The nanobody studied here covers a largely nonpolar patch on a YbaB/EbfC family nucleoid-associated protein from Phycisphaerales. The patch is mostly helix, rich in alanine, with a small glycine-rich loop at one edge. Every structure and binding outcome below comes from computation, not measurement.

Target: MLDSLKMAGTLAGLMKNKEGLKKAGERVKHRLSEIRVVGQAGAGAVRVTVDGKMHVHAVELMPALATHLTSDPAGRAMAESLIAEATNDAIGKAQVLAQKEIQKEAEALGLPAIPGLEGLLGS

Starting nanobody: QVQLQESGGGLVQAGGSLRLSCTVSGRIFPAYEDGWFRQAAGKGREFVAAMLSLLGLTYHTDSVKGRFTISKDSAKNTMYLQMNSLKPEDTAVYYCAHRELLPGTGPRPGPYNWGQGTQVTVSS

Computed backbone of the complex, before any changes:
């Protein structure tokens, strides 16, 4: 009888911690979705906007670059290379901001830093 | 295959000007980025200025903006860096650099081909 009450108290504590962790995760996901980060390449010839969840919201090309997309294979290769570079620049910046948001929430919960987060996100 | 040769370095007083040249040979792909990096003693190599082959678009790091101008003479396969209003902190070995802008060269800037460097020394 007494052991059953201790087990119930232990399970209730674990369930409260689980509930708090779930709510913290939802808060982080929401804040990450509100972040907007711009990556660029070629001095702004390409600009890519991503959020903290790594969703792409915009790809903007300078008009001069867009003209080259239809004119020759070298111009297309340049544009494709710059788009990839700008996208990676945006992702890198977003990963830094995302890690800071996750770390802030972990600290608010009394949890240790999350080692290897960069490797998990950036692989 | 790509070969780069810098020239034009030297000793100059603060406030003075220098023009660096870089002859580039052996280019095989028309979409590329050519540029200048510099390395001060005991420091890493840092970006200075670059230009895109097809757009004529140039860009400069903030600390040299308005003082340095990158340009080229396509007939001579030569890239230039005009350096005005030089400061002692501009003292460094200046390297010209070339990279191809090919899709699939990776998420990082593609590997640069480097010249051997030219010393620029700005005395106060």
């Amino acid at each position: 009888m007494l052991d059953s009450l201790k087990m119930a108290g232990t399970l209730a504590g674990l369930m409260k911690n689980k509930e708090g962790l779930k709510k913290a995760g939802e808060r982080v996901k929401h804040r990450l979705s509100e972040i907007r980060v711009v990556g660029q390449a070629g001095a702004g010839a390409v600009r890519v906007t991503v959020d903290g969840k790594m969703h792409v919201h915009a790809v903007e090309l300078m008009p001069a670059l867009a003209t080259h997309l239809t004119s020759d294979p070298a111009g297309r290769a340049m544009a494709e290379s710059l788009i990839a570079e700008a996208t990676n620049d945006a992702i890198g910046k977003a990963q830094v901001l995302a890690q800071k948001e996750i770390q802030k929430e972990a600290e608010a919960l009394g949890l240790p830093a999350i080692p290897g987060l960069e490797g998990l996100l950036g692989s | 295959q790509v070969q780069l040769q810098e020239s034009g370095g030297g000793l100059v007083q603060a406030g003075g000007s220098l023009r660096l040249s870089c002859t580039v040979s052996g280019r095989i792909f028309p979409a590329y980025e050519d540029g200048w990096f510099r390395q001060a003693a005991g420091k890493g190599r840092e970006f200075v200025a670059a230009m895109l082959s097809l757009l004529g678009l140039t860009y400069h790091t903030d600390s040299v903006k308005g003082r340095f101008t990158i340009s080229k003479d396509s007939a001579k396969n030569t890239m230039y860096l005009q350096m005005n209003s030089l400061k002692p902190e501009d003292t460094a070995v200046y390297y010209c650099a070339h990279r191809e802008l090919l899709p699939g060269t990776g998420p990082r800037p593609g590997p640069y081909n480097w010249g051997q460097g030219t010393q620029v020394t700005v005395s106060s």

Numbering runs sequentially along each chain, without an antibody scheme. At the outset, the nanobody's CDR1 lies on target A74, A77 and M78. CDR2 reaches from M78 to the target's G42–A43 loop, and CDR3 follows the helix, where nanobody R99 forms a salt bridge with target E85. Each mutant carries swaps in the nanobody and is compared with the incumbent, the best design so far.

## Mutant 1: positions 32 and 55

Y32→K + L55→V is expected to hurt. In the incumbent, Y32 only grazes target M78, while L55 nestles among target A64, L65, H68 and M78. Valine may be too short to fill that space, but the mutant has no reliable pose, and either swap could be responsible.

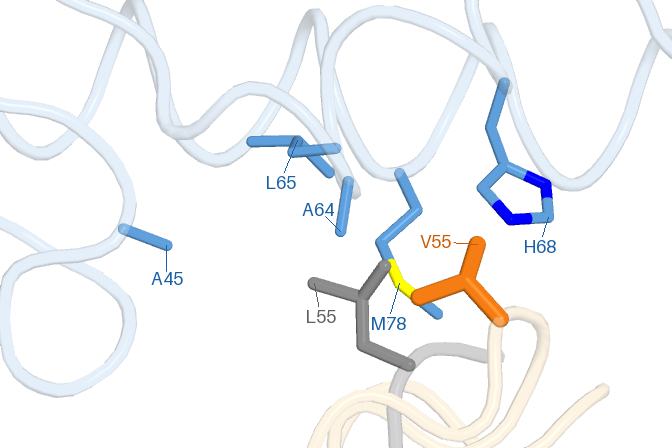
L55→V near target A64, L65, H68 and M78, with the old side chain gray, the new one orange and target residues blue. The close-ups each come from a single predicted structure, whose polar contacts are dashed; the text follows the consensus of the predictions, so the two can differ.

## Mutant 2: positions 107 and 108

P107→G + R108→N is inferior by the score. Neither original CDR3 residue holds a steady contact with the target, and the mutant cannot be placed with confidence. The contacts leave this loss unexplained.

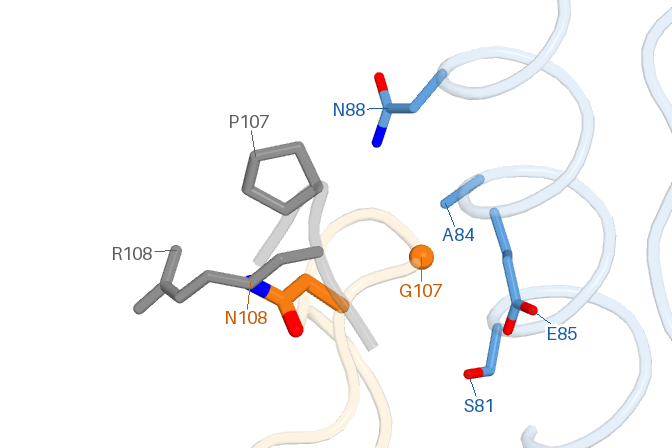
P107→G + R108→N, overlaid on the earlier pose, near target S81, A84, E85 and N88.

## Mutant 3: positions 59 and 102

Y59→G + L102→R is expected to help. Y59 rests on target G42 and A43, whereas glycine just brushes A43. R102 lightly touches target A77 as well as the S81 that leucine grazed, and nanobody L101 gains packing on target L82. Shedding the ring may let the nanobody settle differently, and arginine suits an exposed position better than leucine. Both swaps enter the incumbent.

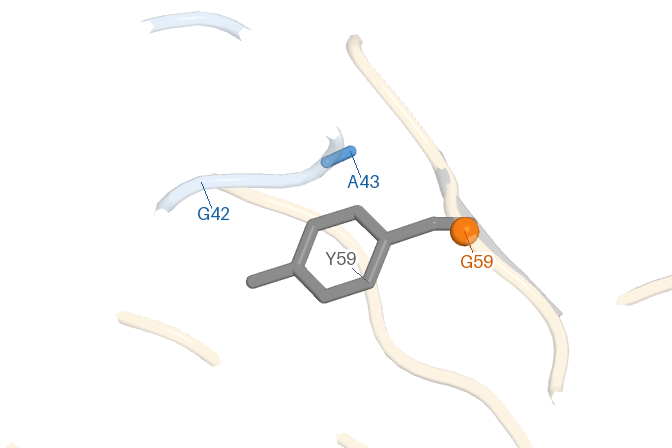
Y59→G beside target G42 and A43.

## Mutant 4: positions 55 and 99

By the score, L55→Y + R99→P is far inferior. No dependable pose emerges. Proline cannot form arginine's salt bridge with target E85 and constrains the base of CDR3, while tyrosine brings a hydroxyl to leucine's mostly nonpolar site. Either could be costly.

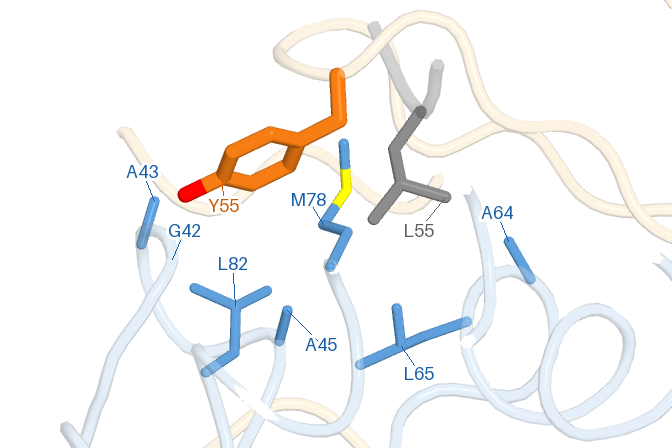
L55→Y among target A45, A64, L65, M78 and L82.

## Mutant 5: positions 30, 31 and 59

The combination P30→K + A31→G + G59→R is expected to hurt. K30 still packs on target A74, and R59 now leans on target A43. Without its methyl group, however, position 31 hardly reaches target A74 and M78. Neighboring contacts also reshuffle, with nanobody L55 losing target H68. Looser CDR1 packing is a plausible cause.

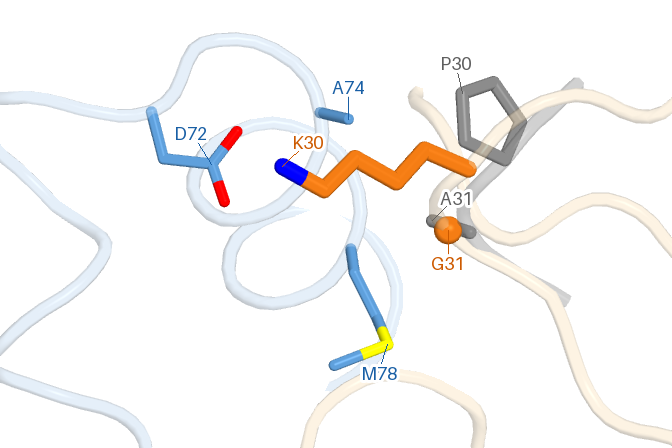
A31→G + P30→K near target D72, A74 and M78.

## Mutant 6: positions 52, 55 and 101

L52→S + L55→S + L101→Y is expected to hurt badly. In the incumbent, L52 lies on target G42, and L55 and L101 both meet target M78. The mutant has no trustworthy pose. Small polar serines and a bulky tyrosine probably replace this hydrophobic packing poorly.

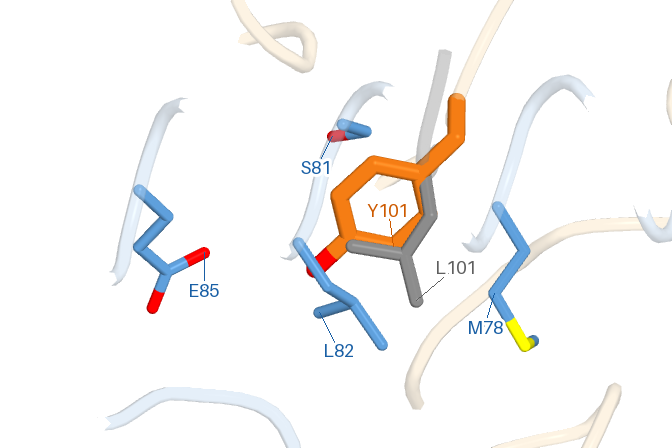
L101→Y, overlaid on the earlier pose, near target M78, S81, L82 and E85.

## Mutant 7: positions 57 and 99

L57→Q + R99→K scores about level with the incumbent. Glutamine keeps leucine's contact with target M62, gives up A45, and hydrogen-bonds to the backbone of A43. Lysine preserves the salt bridge to target E85, though nanobody E33 now sits close to that same negative charge. Gains and costs may cancel, and neither swap is kept.

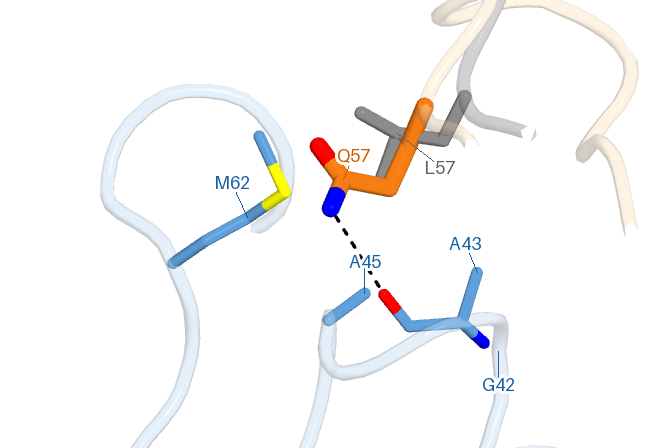
L57→Q beside target G42, A43, A45 and M62.

## Mutant 8: positions 53 and 101

S53→I + L101→Y proves far inferior by the score. S53 only skims target M78, while L101 packs on M78 and L82. Both replacements add bulk and may crowd the helix, though without a credible pose this remains a guess.

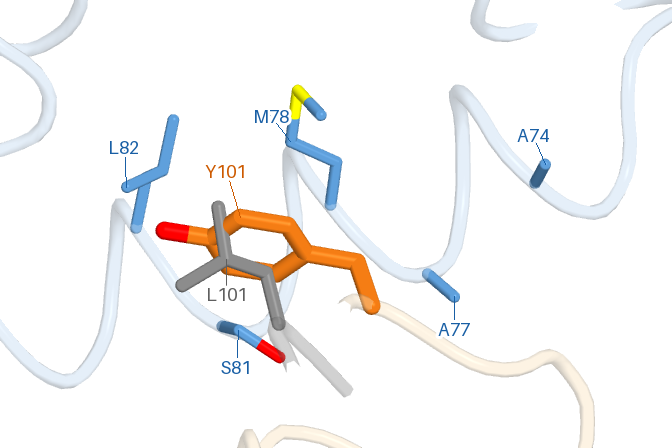
L101→Y near target A77, M78, S81 and L82.

## Mutant 9: positions 57 and 107

L57→H + P107→G is superior by the score. Histidine retains leucine's packing on target A45 and M62, adds A43, and hydrogen-bonds to the backbone of G42 and A43. A ring with polar nitrogens suits a loop whose tiny side chains leave its backbone accessible. Position 107 makes a backbone hydrogen bond to target N88 both before and after, so histidine is the likelier contributor. Both swaps are carried forward.

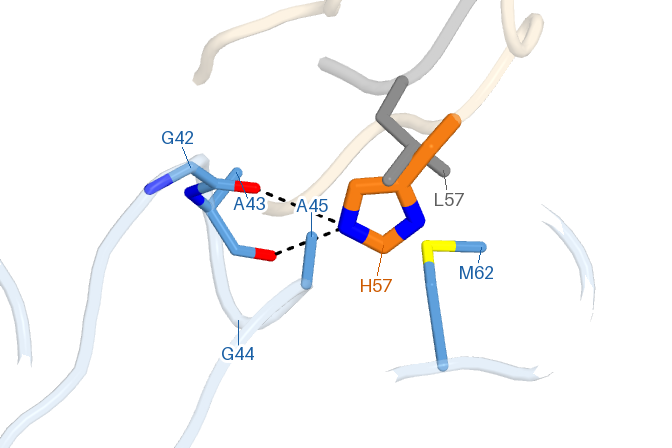
L57→H against target G42, A43, G44, A45 and M62.

## Mutant 10: positions 32, 59 and 106

A large setback is expected from Y32→A + G59→K + G106→D. The original residues make only glancing contacts: Y32 with target M78, G59 with A43, and G106 with S81 and A84. The mutant's pose is too uncertain to read. Y32 may support the nanobody's own loops, and the glycines may sit where charged side chains fit poorly.

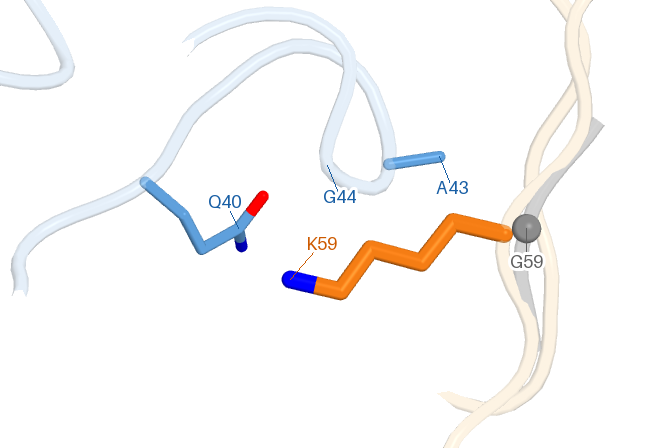
G59→K, overlaid on the earlier pose, near target Q40, A43 and G44.

## Mutant 11: positions 52, 55 and 101

L52→Y + L55→F + L101→S comes out inferior by the score. Y52 keeps target G42 but loses M78. F55 trades target H68 for A45 and M62, and S101 gives up target L82 while gaining A77 and a hydrogen bond to S81. Nanobody L54 also leaves M78. The new contacts apparently fail to offset thinner packing around target M78 and L82.

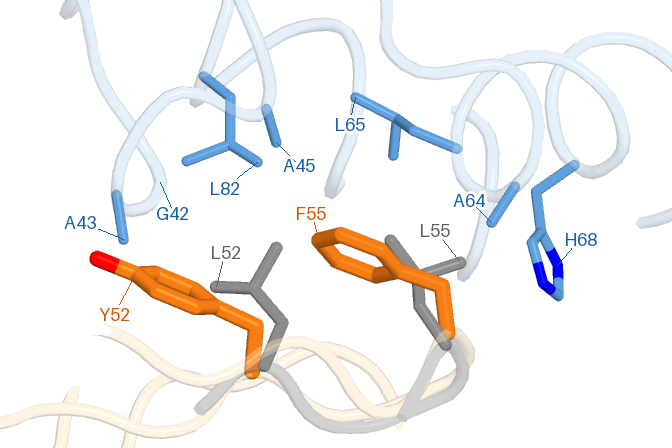
L55→F + L52→Y near target G42, A45, A64, L65, H68 and L82.

## Mutant 12: positions 30, 53 and 55

P30→L + S53→N + L55→F is expected to make little difference. L30 packs on target A74 as proline does, and N53, like serine, merely grazes target M78. F55 holds target A64, L65 and M78 but not H68. The site seems to accept another large nonpolar side chain, yet the incumbent stands.

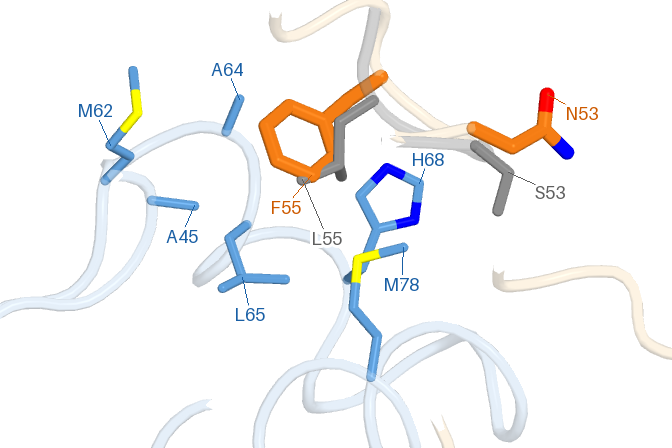
L55→F + S53→N near target A64, L65, H68 and M78.

## Mutant 13: positions 28, 105 and 108

I28→T + T105→S + R108→N is expected to help. Position 28 has no steady target contact either way, and position 105 loses a faint one with target S81. Where arginine only brushed target E85, N108 packs on it and hydrogen-bonds to N88, while nanobody G107 loses its bond to that residue. Nanobody P103 and P109 gain packing on target S81.

The short amide may let CDR3 lie closer to the helix. Since G107 and N108 together lost in mutant 2, any benefit probably depends on the surrounding sequence. All three swaps join the incumbent.

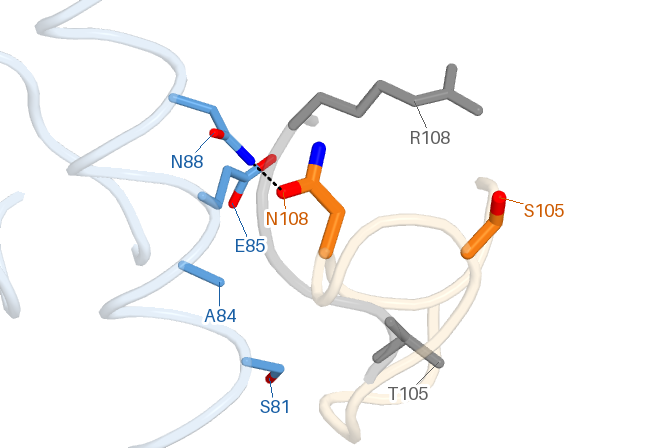
R108→N + T105→S, with the old binder overlaid on the new pose, near target S81, A84, E85 and N88.

## Mutant 14: positions 52, 57 and 108

By the score, L52→N + H57→L + N108→G is inferior. N52 scarcely reaches target M78, where leucine packed. L57 keeps only target M62 and cannot make histidine's hydrogen bonds, and G108 has no side chain to offer target N88. The result fits a useful role for these contacts without separating them.

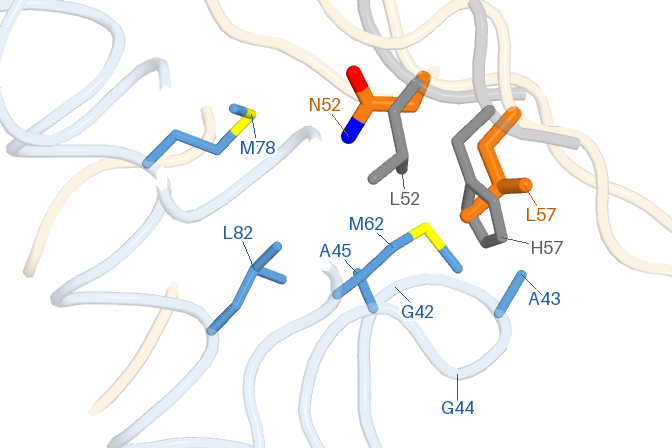
H57→L + L52→N near target G42, A43, A45, M62 and M78.

## Mutant 15: positions 29 and 32

F29→V + Y32→P is expected to hurt severely. F29 covers target A74 and A77, but neither new residue touches the target steadily, and nanobody P30 and A31 also leave A74. Valine lacks the ring's reach and proline may reshape CDR1, so either could peel the loop away.

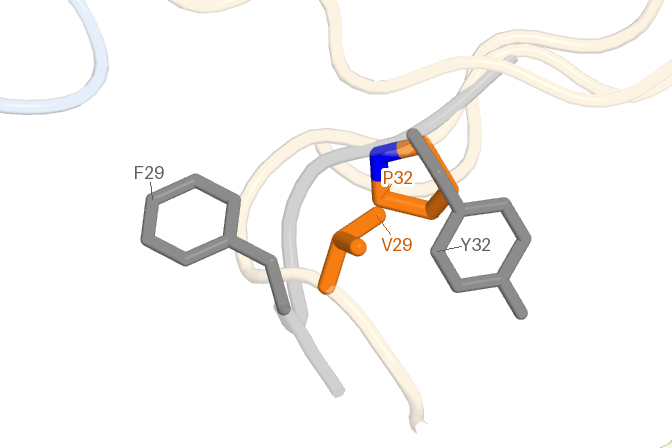
F29→V + Y32→P, with the old binder overlaid on the new pose and no target residue close enough to draw.

## Mutant 16: positions 53 and 109

S53→N + P109→F is far inferior by the score. P109 rests on target S81 and E85, whereas phenylalanine reaches M78, S81 and L82. The pose shifts, N53 loses serine's light touch on M78, and CDR1 loses packing on target A74 and A77. Because N53 was tolerated in mutant 12, the large ring is the stronger suspect.

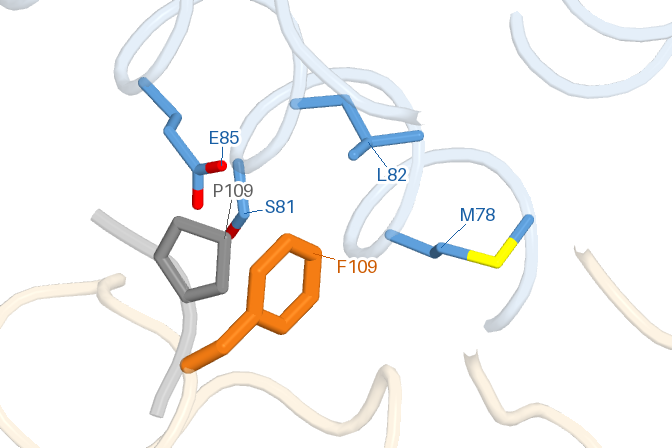
P109→F near target M78, S81, L82 and E85.

## What the predictions favor

The best design is mutant 13, carrying I28→T + L57→H + Y59→G + L102→R + T105→S + P107→G + R108→N. It is predicted to bind far better than the start, with moderate confidence in its interface.

Final nanobody: QVQLQESGGGLVQAGGSLRLSCTVSGRTFPAYEDGWFRQAAGKGREFVAAMLSLLGHTGHTDSVKGRFTISKDSAKNTMYLQMNSLKPEDTAVYYCAHRELRPGSGGNPGPYNWGQGTQVTVSS

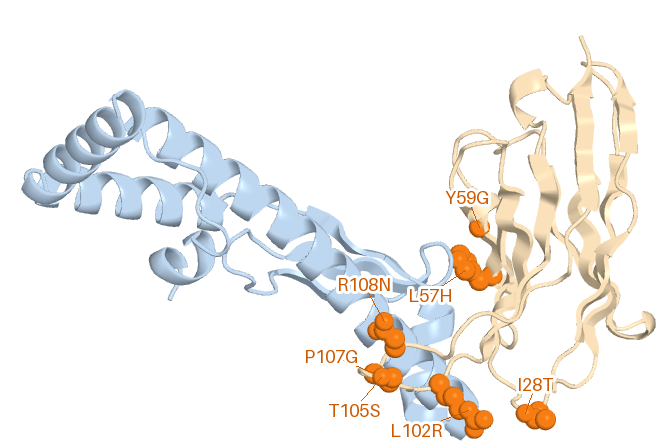
The final complex, with the target pale blue, the nanobody pale orange and side chains that differ from the start as orange spheres.

Swaps always came in groups, so preferences at single positions are inferences. The predictions favor a nonpolar center on target M78, built from nanobody A31, L52, L54, L55 and L101, with L101 also reaching target L82. Position 55 suits leucine and can tolerate phenylalanine. An aromatic residue at 29 covers the target's A74 and A77, and compact prolines at 103 and 109 lie along its helix.

Around that center, the models favor well-placed polar groups: H57 for the target's G42–A43 backbone, a positive side chain at 99 for target E85, and N108 for target N88. They argue against shrinking the central leucines or making them polar, adding large rings at 101 or 109, putting long charged side chains at 59, and replacing Y32, despite how lightly it touches the target.